Changing an antibody Fv against PqqD

The target was coenzyme PQQ synthesis protein D (PqqD) from Acidaminococcus: MKKEKENYLDRIPCHTSGYRWTRDEGGLVTIHVVHRGFFARLAQDFFNRPSVSHIDLDAFGSALWLSMDGKKNVGDLAQMMESRFGKQVYPLYERLIVFLQMLVQQQFITWKKI

The starting antibody Fv, numbered sequentially along each chain, was: VH: DVQLQESGPGLVKPSQSLSLTCSVTGYSNSPVVKYNWIRQFPGNKLEWMGYIFYYGSTRYNPSLKNRVSITRDTSKNQFFLKLNSVTAEDTARYYCTRKYQGLTYWGQGTLVTVSA VL: DIVMTQSQKFMSTSVGDRVSITCKASQNVDDFLAWYQQKPGQSPKLLIYSASSRFTGVPDRFTGSGSGTDFTLTINNMKSEDLADYFCQQLFSTPYTFGAGTKLELK

A model of the two together, with the target as the first chain:
Amino acid sequence: MKKEKENYLDRIPCHTSGYRWTRDEGGLVTIHVVHRGFFARLAQDFFNRPSVSHIDLDAFGSALWLSMDGKKNVGDLAQMMESRFGKQVYPLYERLIVFLQMLVQQQFITWKKI
Amino acid sequence: DVQLQESGPGLVKPSQSLSLTCSVTGYSNSPVVKYNWIRQFPGNKLEWMGYIFYYGSTRYNPSLKNRVSITRDTSKNQFFLKLNSVTAEDTARYYCTRKYQGLTYWGQGTLVTVSA
Amino acid sequence: DIVMTQSQKFMSTSVGDRVSITCKASQNVDDFLAWYQQKPGQSPKLLIYSASSRFTGVPDRFTGSGSGTDFTLTINNMKSEDLADYFCQQLFSTPYTFGAGTKLELK
């Protein structure tokens, strides 16, 4: 399976369940991350509250995030991004891949199983 | 740790442009990092001037009436402020900040005086 | 623009006191609120982000609370090194406006 040819453009990104996110007035997305440590689960509940991080996406990242419906593959998303932002978004695929890799590394998205 | 250092001329003549550089060390870049310029006037009032995302998307304070531009050179980890048509009212200490996940790191600030 | 109001410009306090500094937003900013400490001759330093999350290395005597429009920074067991200016900033909507600041002074 891992040695089979896998086209990155055919992969389908999905939002990881459990991350809240919001939009501002300009349509920019913020992902809300509540940090719960392993030791907080083992320790007594005298630790008051977990910290919350805000991950702010730019216009490109926000549009990408909002377009992920669990059905569109990376190729579909790239086509939508080019249509929405025009050719001024160069280099489109490099930006798209960097953004997707960051989202995967932070566990904000997963890949749909094939 | 993140280190930010502002640099540029400390004295600028009225009607000219103010140009500052922010040099950043100690962190990896990310597409979700924002770099801000903030100034502090005599009397301690703080004003957010604008930000730039790593990939170059910007927003500016409308109060600056399009006098401001923020640019970057990601290969050098540097961010630039340009403020046009300055007056004595632009005399302030100018800070750059790095914001990621709500965490904000401030530079030391640089004093810019606008005087004839 | 969202106006951030810190109603007390100065507060007199003593070592060991509990001090509460307030910040009110002119409209909802959810939890997009930061608190900064600034000592004379220094840059501002982050204390609290996301309304209530302490930044790394900030003592636990500093607590942030509130959401929406009404926010409070509380210093329990005030120490002489806590004498400074304190600013709030909203990060909900650009322009990201600051409060005018509250200066803590010794009584």

Every structure and binding effect described here was predicted by computation, and none was measured.

We began with light Asp31Gln, in CDR-L1, which was predicted to weaken affinity greatly. The aspartate had formed a hydrogen bond with target His54, on a strand, whereas the mutant could not be placed reliably on the target. Glutamine is longer and uncharged, so the site may need aspartate's short reach, its charge, or both.

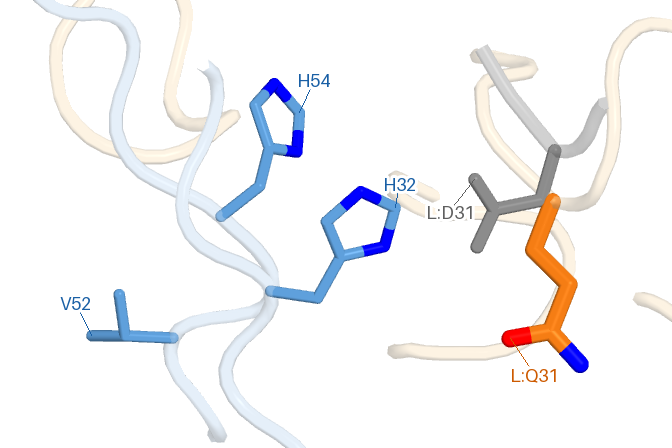
Light Asp31Gln is shown with target His32, Val52 and His54, with the old side chain gray, the new one orange and the target's residues blue. These views use one predicted model apiece and draw its polar contacts as dashes; the text goes by what most predictions agree on, which may be fewer bonds.

Against the running best, still the starting design, light Phe32Leu ranked far lower for predicted binding. This CDR-L1 ring had rested on target Thr30, His32 and His54, and with leucine no dependable binding arrangement emerged. Leucine is also hydrophobic, but it probably could not replace a broad, flat face against the histidines.

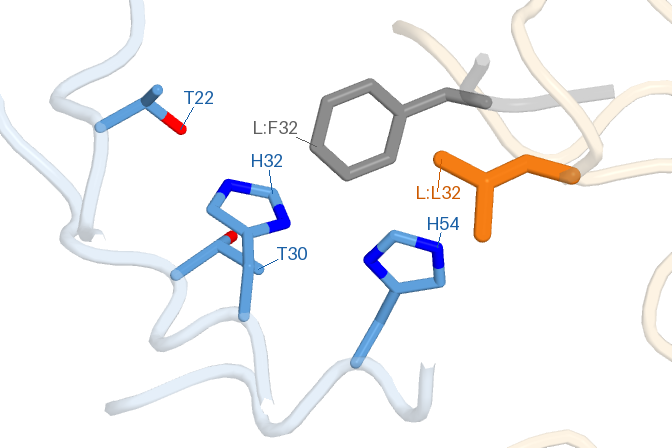
Light Phe32Leu is shown with target Thr22, Thr30, His32 and His54.

Light Tyr49Trp, a framework change, was expected to weaken the complex severely. The tyrosine had only grazed target Ser51, Val52 and Ser53, yet the mutant's position on the target became uncertain. Such faint contacts hardly explain the loss, although the larger ring may have crowded that strand or the neighbouring antibody loops.

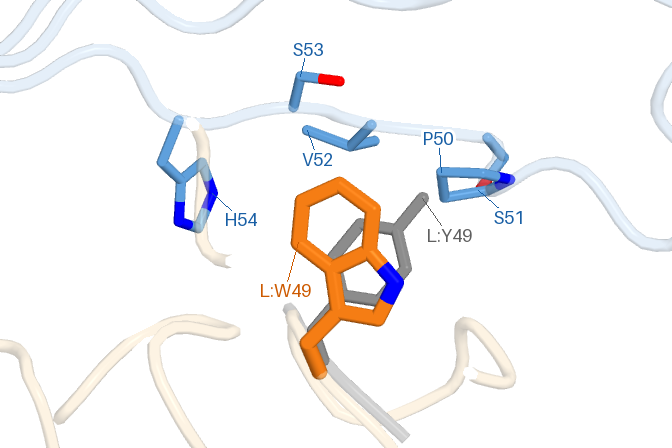
Light Tyr49Trp is shown with target Pro50, Ser51, Val52, Ser53 and His54.

Light Ser93Arg, in CDR-L3, was predicted to improve affinity. Serine had scarcely reached Glu25, on a target loop, while arginine lay against it and formed a salt bridge. A long, positive side chain apparently made use of an acidic neighbour, and this mutant became the running best.

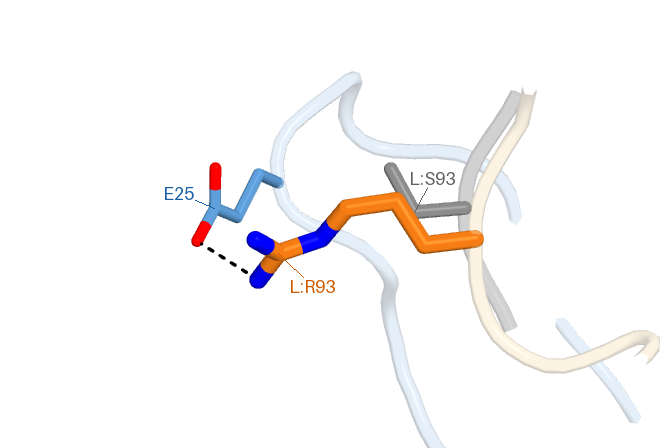
Light Ser93Arg is shown with target Glu25.

Compared with that design, heavy Tyr55Asp ranked far lower for predicted binding. The CDR-H2 tyrosine had leaned against Arg95, on a target helix, and the mutant had no trustworthy placement. An acid might seem a natural partner for arginine, but the result suggested that the ring's reach and surface mattered more than an opposite charge.

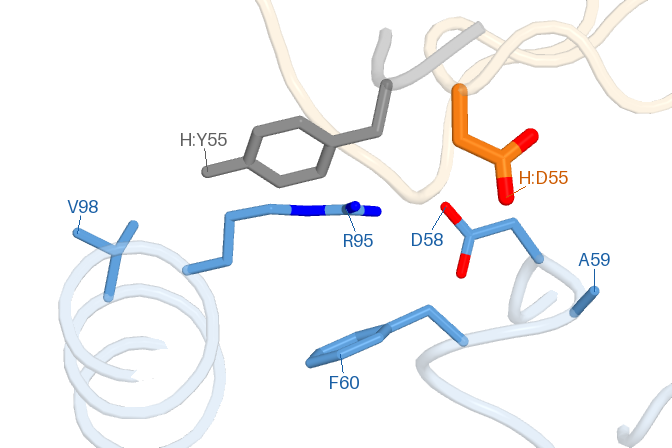
Heavy Tyr55Asp is shown with target Asp58, Ala59, Phe60, Arg95 and Val98.

Heavy Ser57Thr and heavy Arg59Asn, made together in CDR-H2, were expected to leave the complex about as stable as before. Where serine had just brushed target Asp58, threonine contacted target Ala59 and hydrogen-bonded to its backbone. Meanwhile, asparagine found no lasting partner, giving up arginine's salt bridge with target Asp24 and its contact with target Leu28. A gain may have offset a loss, or neither may have mattered much. Neither change was kept.

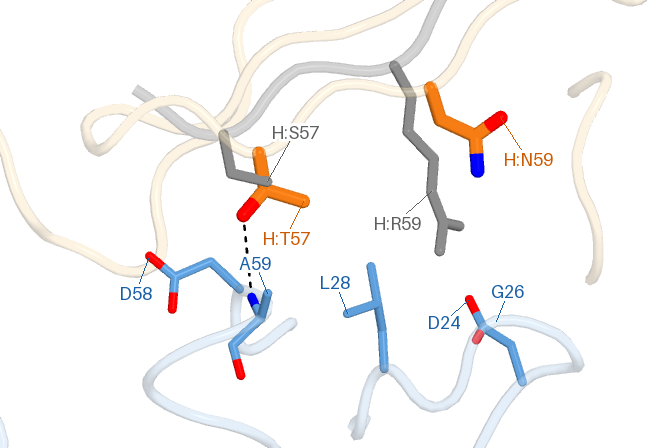
Heavy Ser57Thr and Arg59Asn are shown with target Asp24, Gly26, Leu28, Asp58 and Ala59.

Heavy Tyr55His was predicted to reduce affinity sharply. In place of tyrosine's contact with target Arg95, there was no well-defined complex to inspect. Histidine retains an aromatic ring, but a smaller, more polar one, so aromatic character alone seemed insufficient.

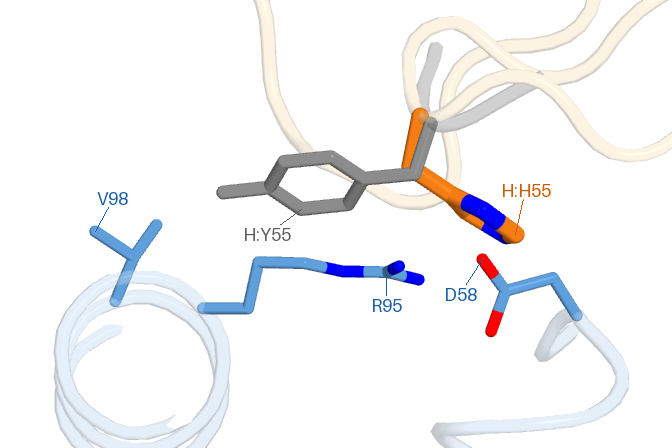
Heavy Tyr55His, laid onto the earlier design's pose, is shown with target Asp58, Arg95 and Val98.

Next to the running best, heavy Tyr55Ala ranked far lower in modelled binding. Trimming away the ring that had met target Arg95 left the docking uncertain. Alanine adds neither charge nor bulk, so the simplest reading of all three replacements was that they lacked something tyrosine supplied, probably its large contact surface.

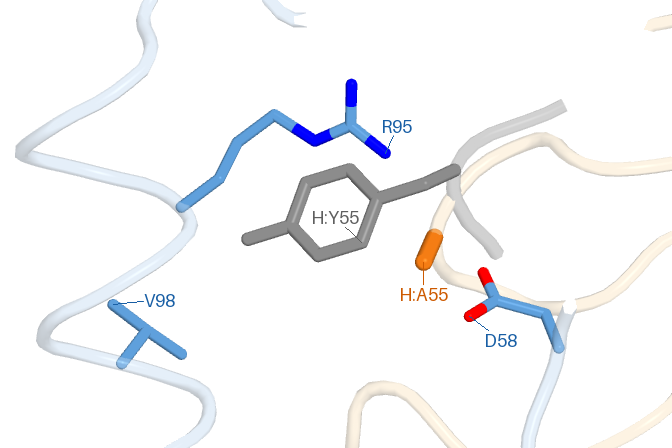
Heavy Tyr55Ala is shown with target Asp58, Arg95 and Val98.

Heavy Pro31Arg combined with light Phe32Tyr was expected to weaken the complex greatly. The CDR-H1 proline had sat against Val98 and Phe99 on the target helix, and the phenylalanine against target Thr30, His32 and His54. The mutant could not be positioned with any certainty. A charge beside a hydrophobic patch could have been responsible, as could an extra hydroxyl on a closely fitted ring, and the pair did not distinguish them.

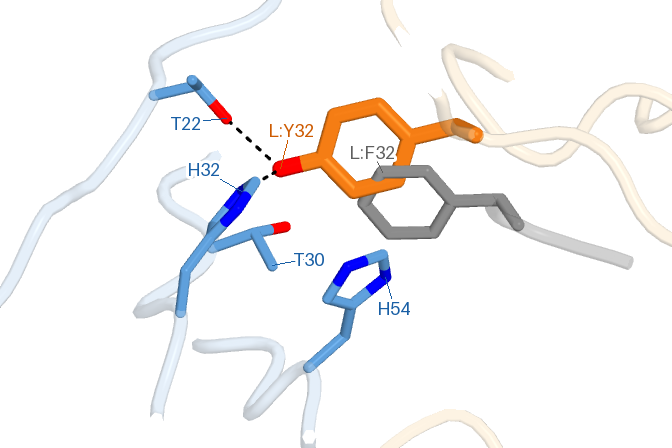
Light Phe32Tyr is shown with target Thr22, Thr30, His32 and His54.

Heavy Pro31Tyr with heavy Arg59Val was predicted to lower affinity by a wide margin. These changes removed the proline from target Val98 and Phe99, and the arginine from target Asp24 and Leu28, and no reliable arrangement remained. Tyrosine's bulk or valine's branching might have disturbed the fit, but the blame could not be assigned.

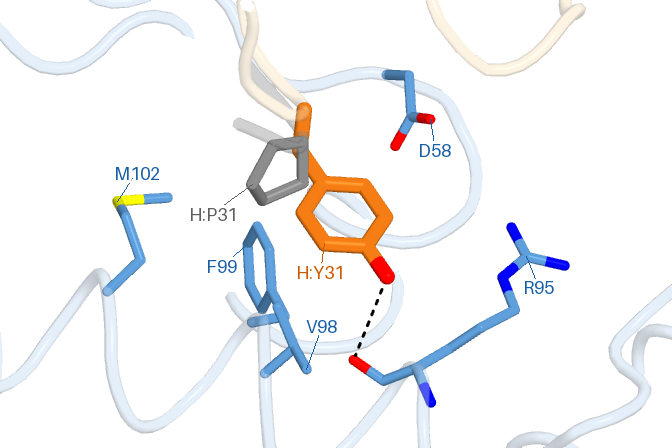
Heavy Pro31Tyr is shown with target Asp58, Arg95, Val98, Phe99 and Met102.

Light Asp31Gln, now made on the design carrying light Arg93, ranked far below the running best for predicted binding. Once more, replacing the hydrogen-bond partner of target His54 left the complex ill defined. The salt bridge gained elsewhere evidently did not compensate.

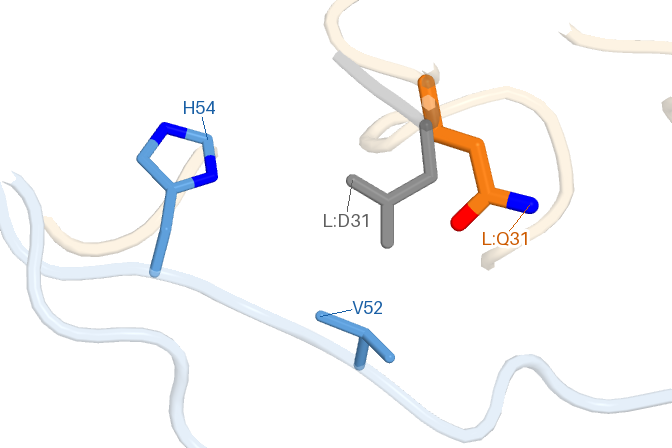
Light Asp31Gln is shown with target Val52 and His54.

Heavy Arg59Lys was expected to leave the strength of the complex essentially unchanged. Lysine kept the positive charge but made no persistent contact with the target, losing both the salt bridge to Asp24 and the packing against Leu28. As with the asparagine mutant, this suggested that those contacts contributed less than their appearance implied. Arginine stayed in the running best.

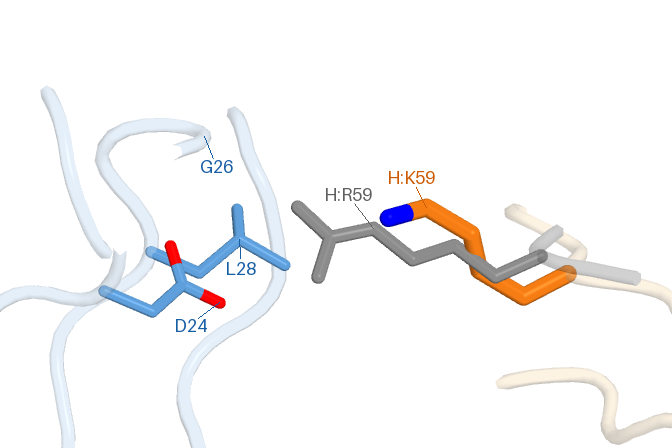
Heavy Arg59Lys is shown with target Asp24, Gly26 and Leu28.

Heavy Ser57Asp was predicted to improve affinity. Serine had been at the very edge of target Asp58, whereas aspartate packed against that residue and hydrogen-bonded to the backbone of target Ala59. The new contacts may have outweighed the repulsion between neighbouring acids. However, threonine had also bonded to that backbone, in a double mutant with no net gain, so the bond alone was not a sure explanation. Heavy Asp57 joined light Arg93 in the running best.

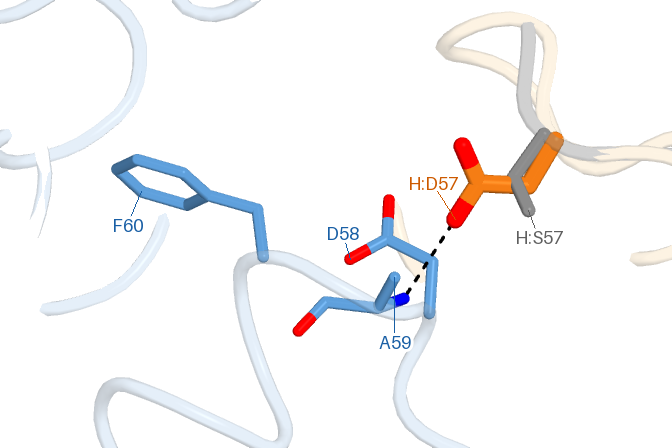
Heavy Ser57Asp is shown with target Asp58, Ala59 and Phe60.

Against this new running best, heavy Pro31Tyr with light Ser50Thr ranked lower for predicted binding. Tyrosine kept proline's contact with target Val98 but lost that with Phe99. In CDR-L2, threonine preserved serine's packing and hydrogen bond to the backbone of target Val52, and also touched target His54. Poorer coverage of the helix was a plausible cost, though neither change was tested alone, and both were dropped.

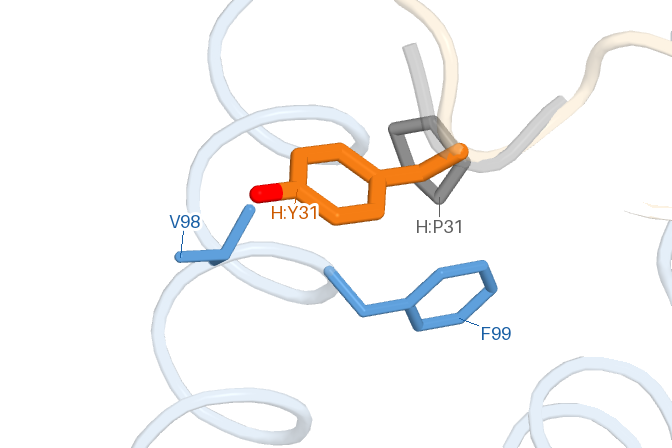
Heavy Pro31Tyr is shown with target Val98 and Phe99.

Heavy Pro31Ser was expected to weaken the complex. Serine still touched target Phe99 and formed hydrogen bonds with target Asp58 through both backbone and side chain, but it lost target Val98. The polar gains apparently did not repay the loss of proline's hydrophobic fit or its rigidity. Every mutant that replaced this proline had ranked lower, and here the change stood alone.

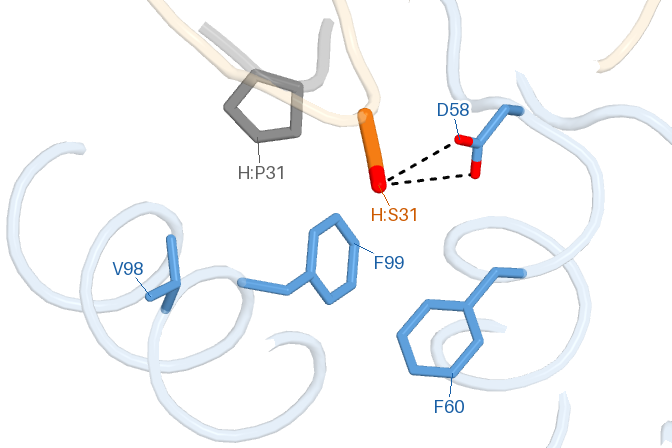
Heavy Pro31Ser is shown with target Asp58, Phe60, Val98 and Phe99.

Heavy Val32Thr in CDR-H1, together with heavy Gly102Ser in CDR-H3, was predicted to improve affinity. Threonine, similar in shape to valine, retained the contacts with target Ile55, Asp56 and Met102. Serine kept glycine's backbone-to-backbone hydrogen bond with target His54 and added a side-chain bond to that residue's backbone. This was the visible gain, but neither change could be credited separately. Both were carried forward.

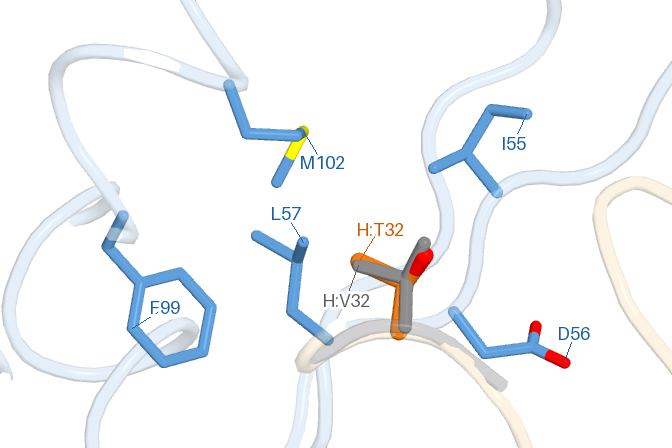
Heavy Val32Thr is shown with target Ile55, Asp56, Leu57, Phe99 and Met102.

That mutant was the overall best, combining light Ser93Arg with heavy Val32Thr, Ser57Asp and Gly102Ser. It ranked far above the starting design for predicted binding, and its interface was modelled with confidence.

Its sequence was: VH: DVQLQESGPGLVKPSQSLSLTCSVTGYSNSPTVKYNWIRQFPGNKLEWMGYIFYYGDTRYNPSLKNRVSITRDTSKNQFFLKLNSVTAEDTARYYCTRKYQSLTYWGQGTLVTVSA VL: DIVMTQSQKFMSTSVGDRVSITCKASQNVDDFLAWYQQKPGQSPKLLIYSASSRFTGVPDRFTGSGSGTDFTLTINNMKSEDLADYFCQQLFRTPYTFGAGTKLELK

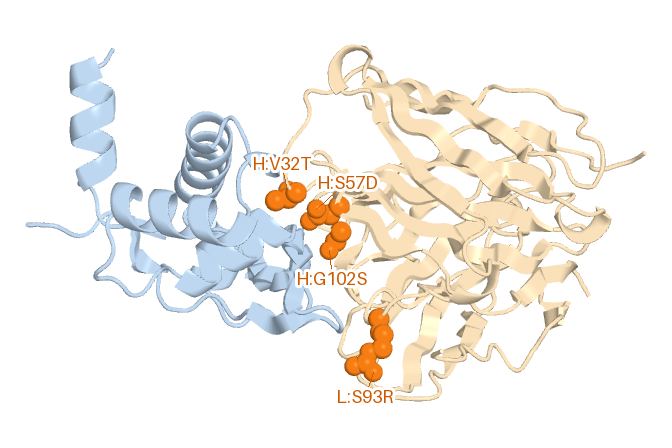
The whole final complex is shown with the target pale blue, the binder pale orange and the side chains that differ from the start as orange spheres.

So what did this target want from a binder? The predictions favored a close fit around target His54, with a short acid at light 31, phenylalanine at light 32 and a small residue at heavy 102 bonding to the target's backbone. Along the target helix bearing Arg95, Val98 and Phe99, they favored tyrosine at heavy 55 and compact, rigid proline at heavy 31. Light Ser50 and Ser53 bonded to the backbone of target Val52, while heavy Lys34 and Lys99 paired with target Asp56 and heavy Phe53 lay alongside, although none of these was changed alone.

The predicted gains came from positions that had barely been engaged, through arginine at light 93 facing target Glu25 and aspartate at heavy 57 beside target Ala59, and from the paired hydroxyl side chains at heavy 32 and 102. Heavy 59 tolerated lysine despite losing its salt bridge. The predictions argued against shrinking the rings at light 32 and heavy 55, exchanging light Asp31 for glutamine, enlarging light Tyr49, or trading heavy Pro31 for extra hydrogen bonds.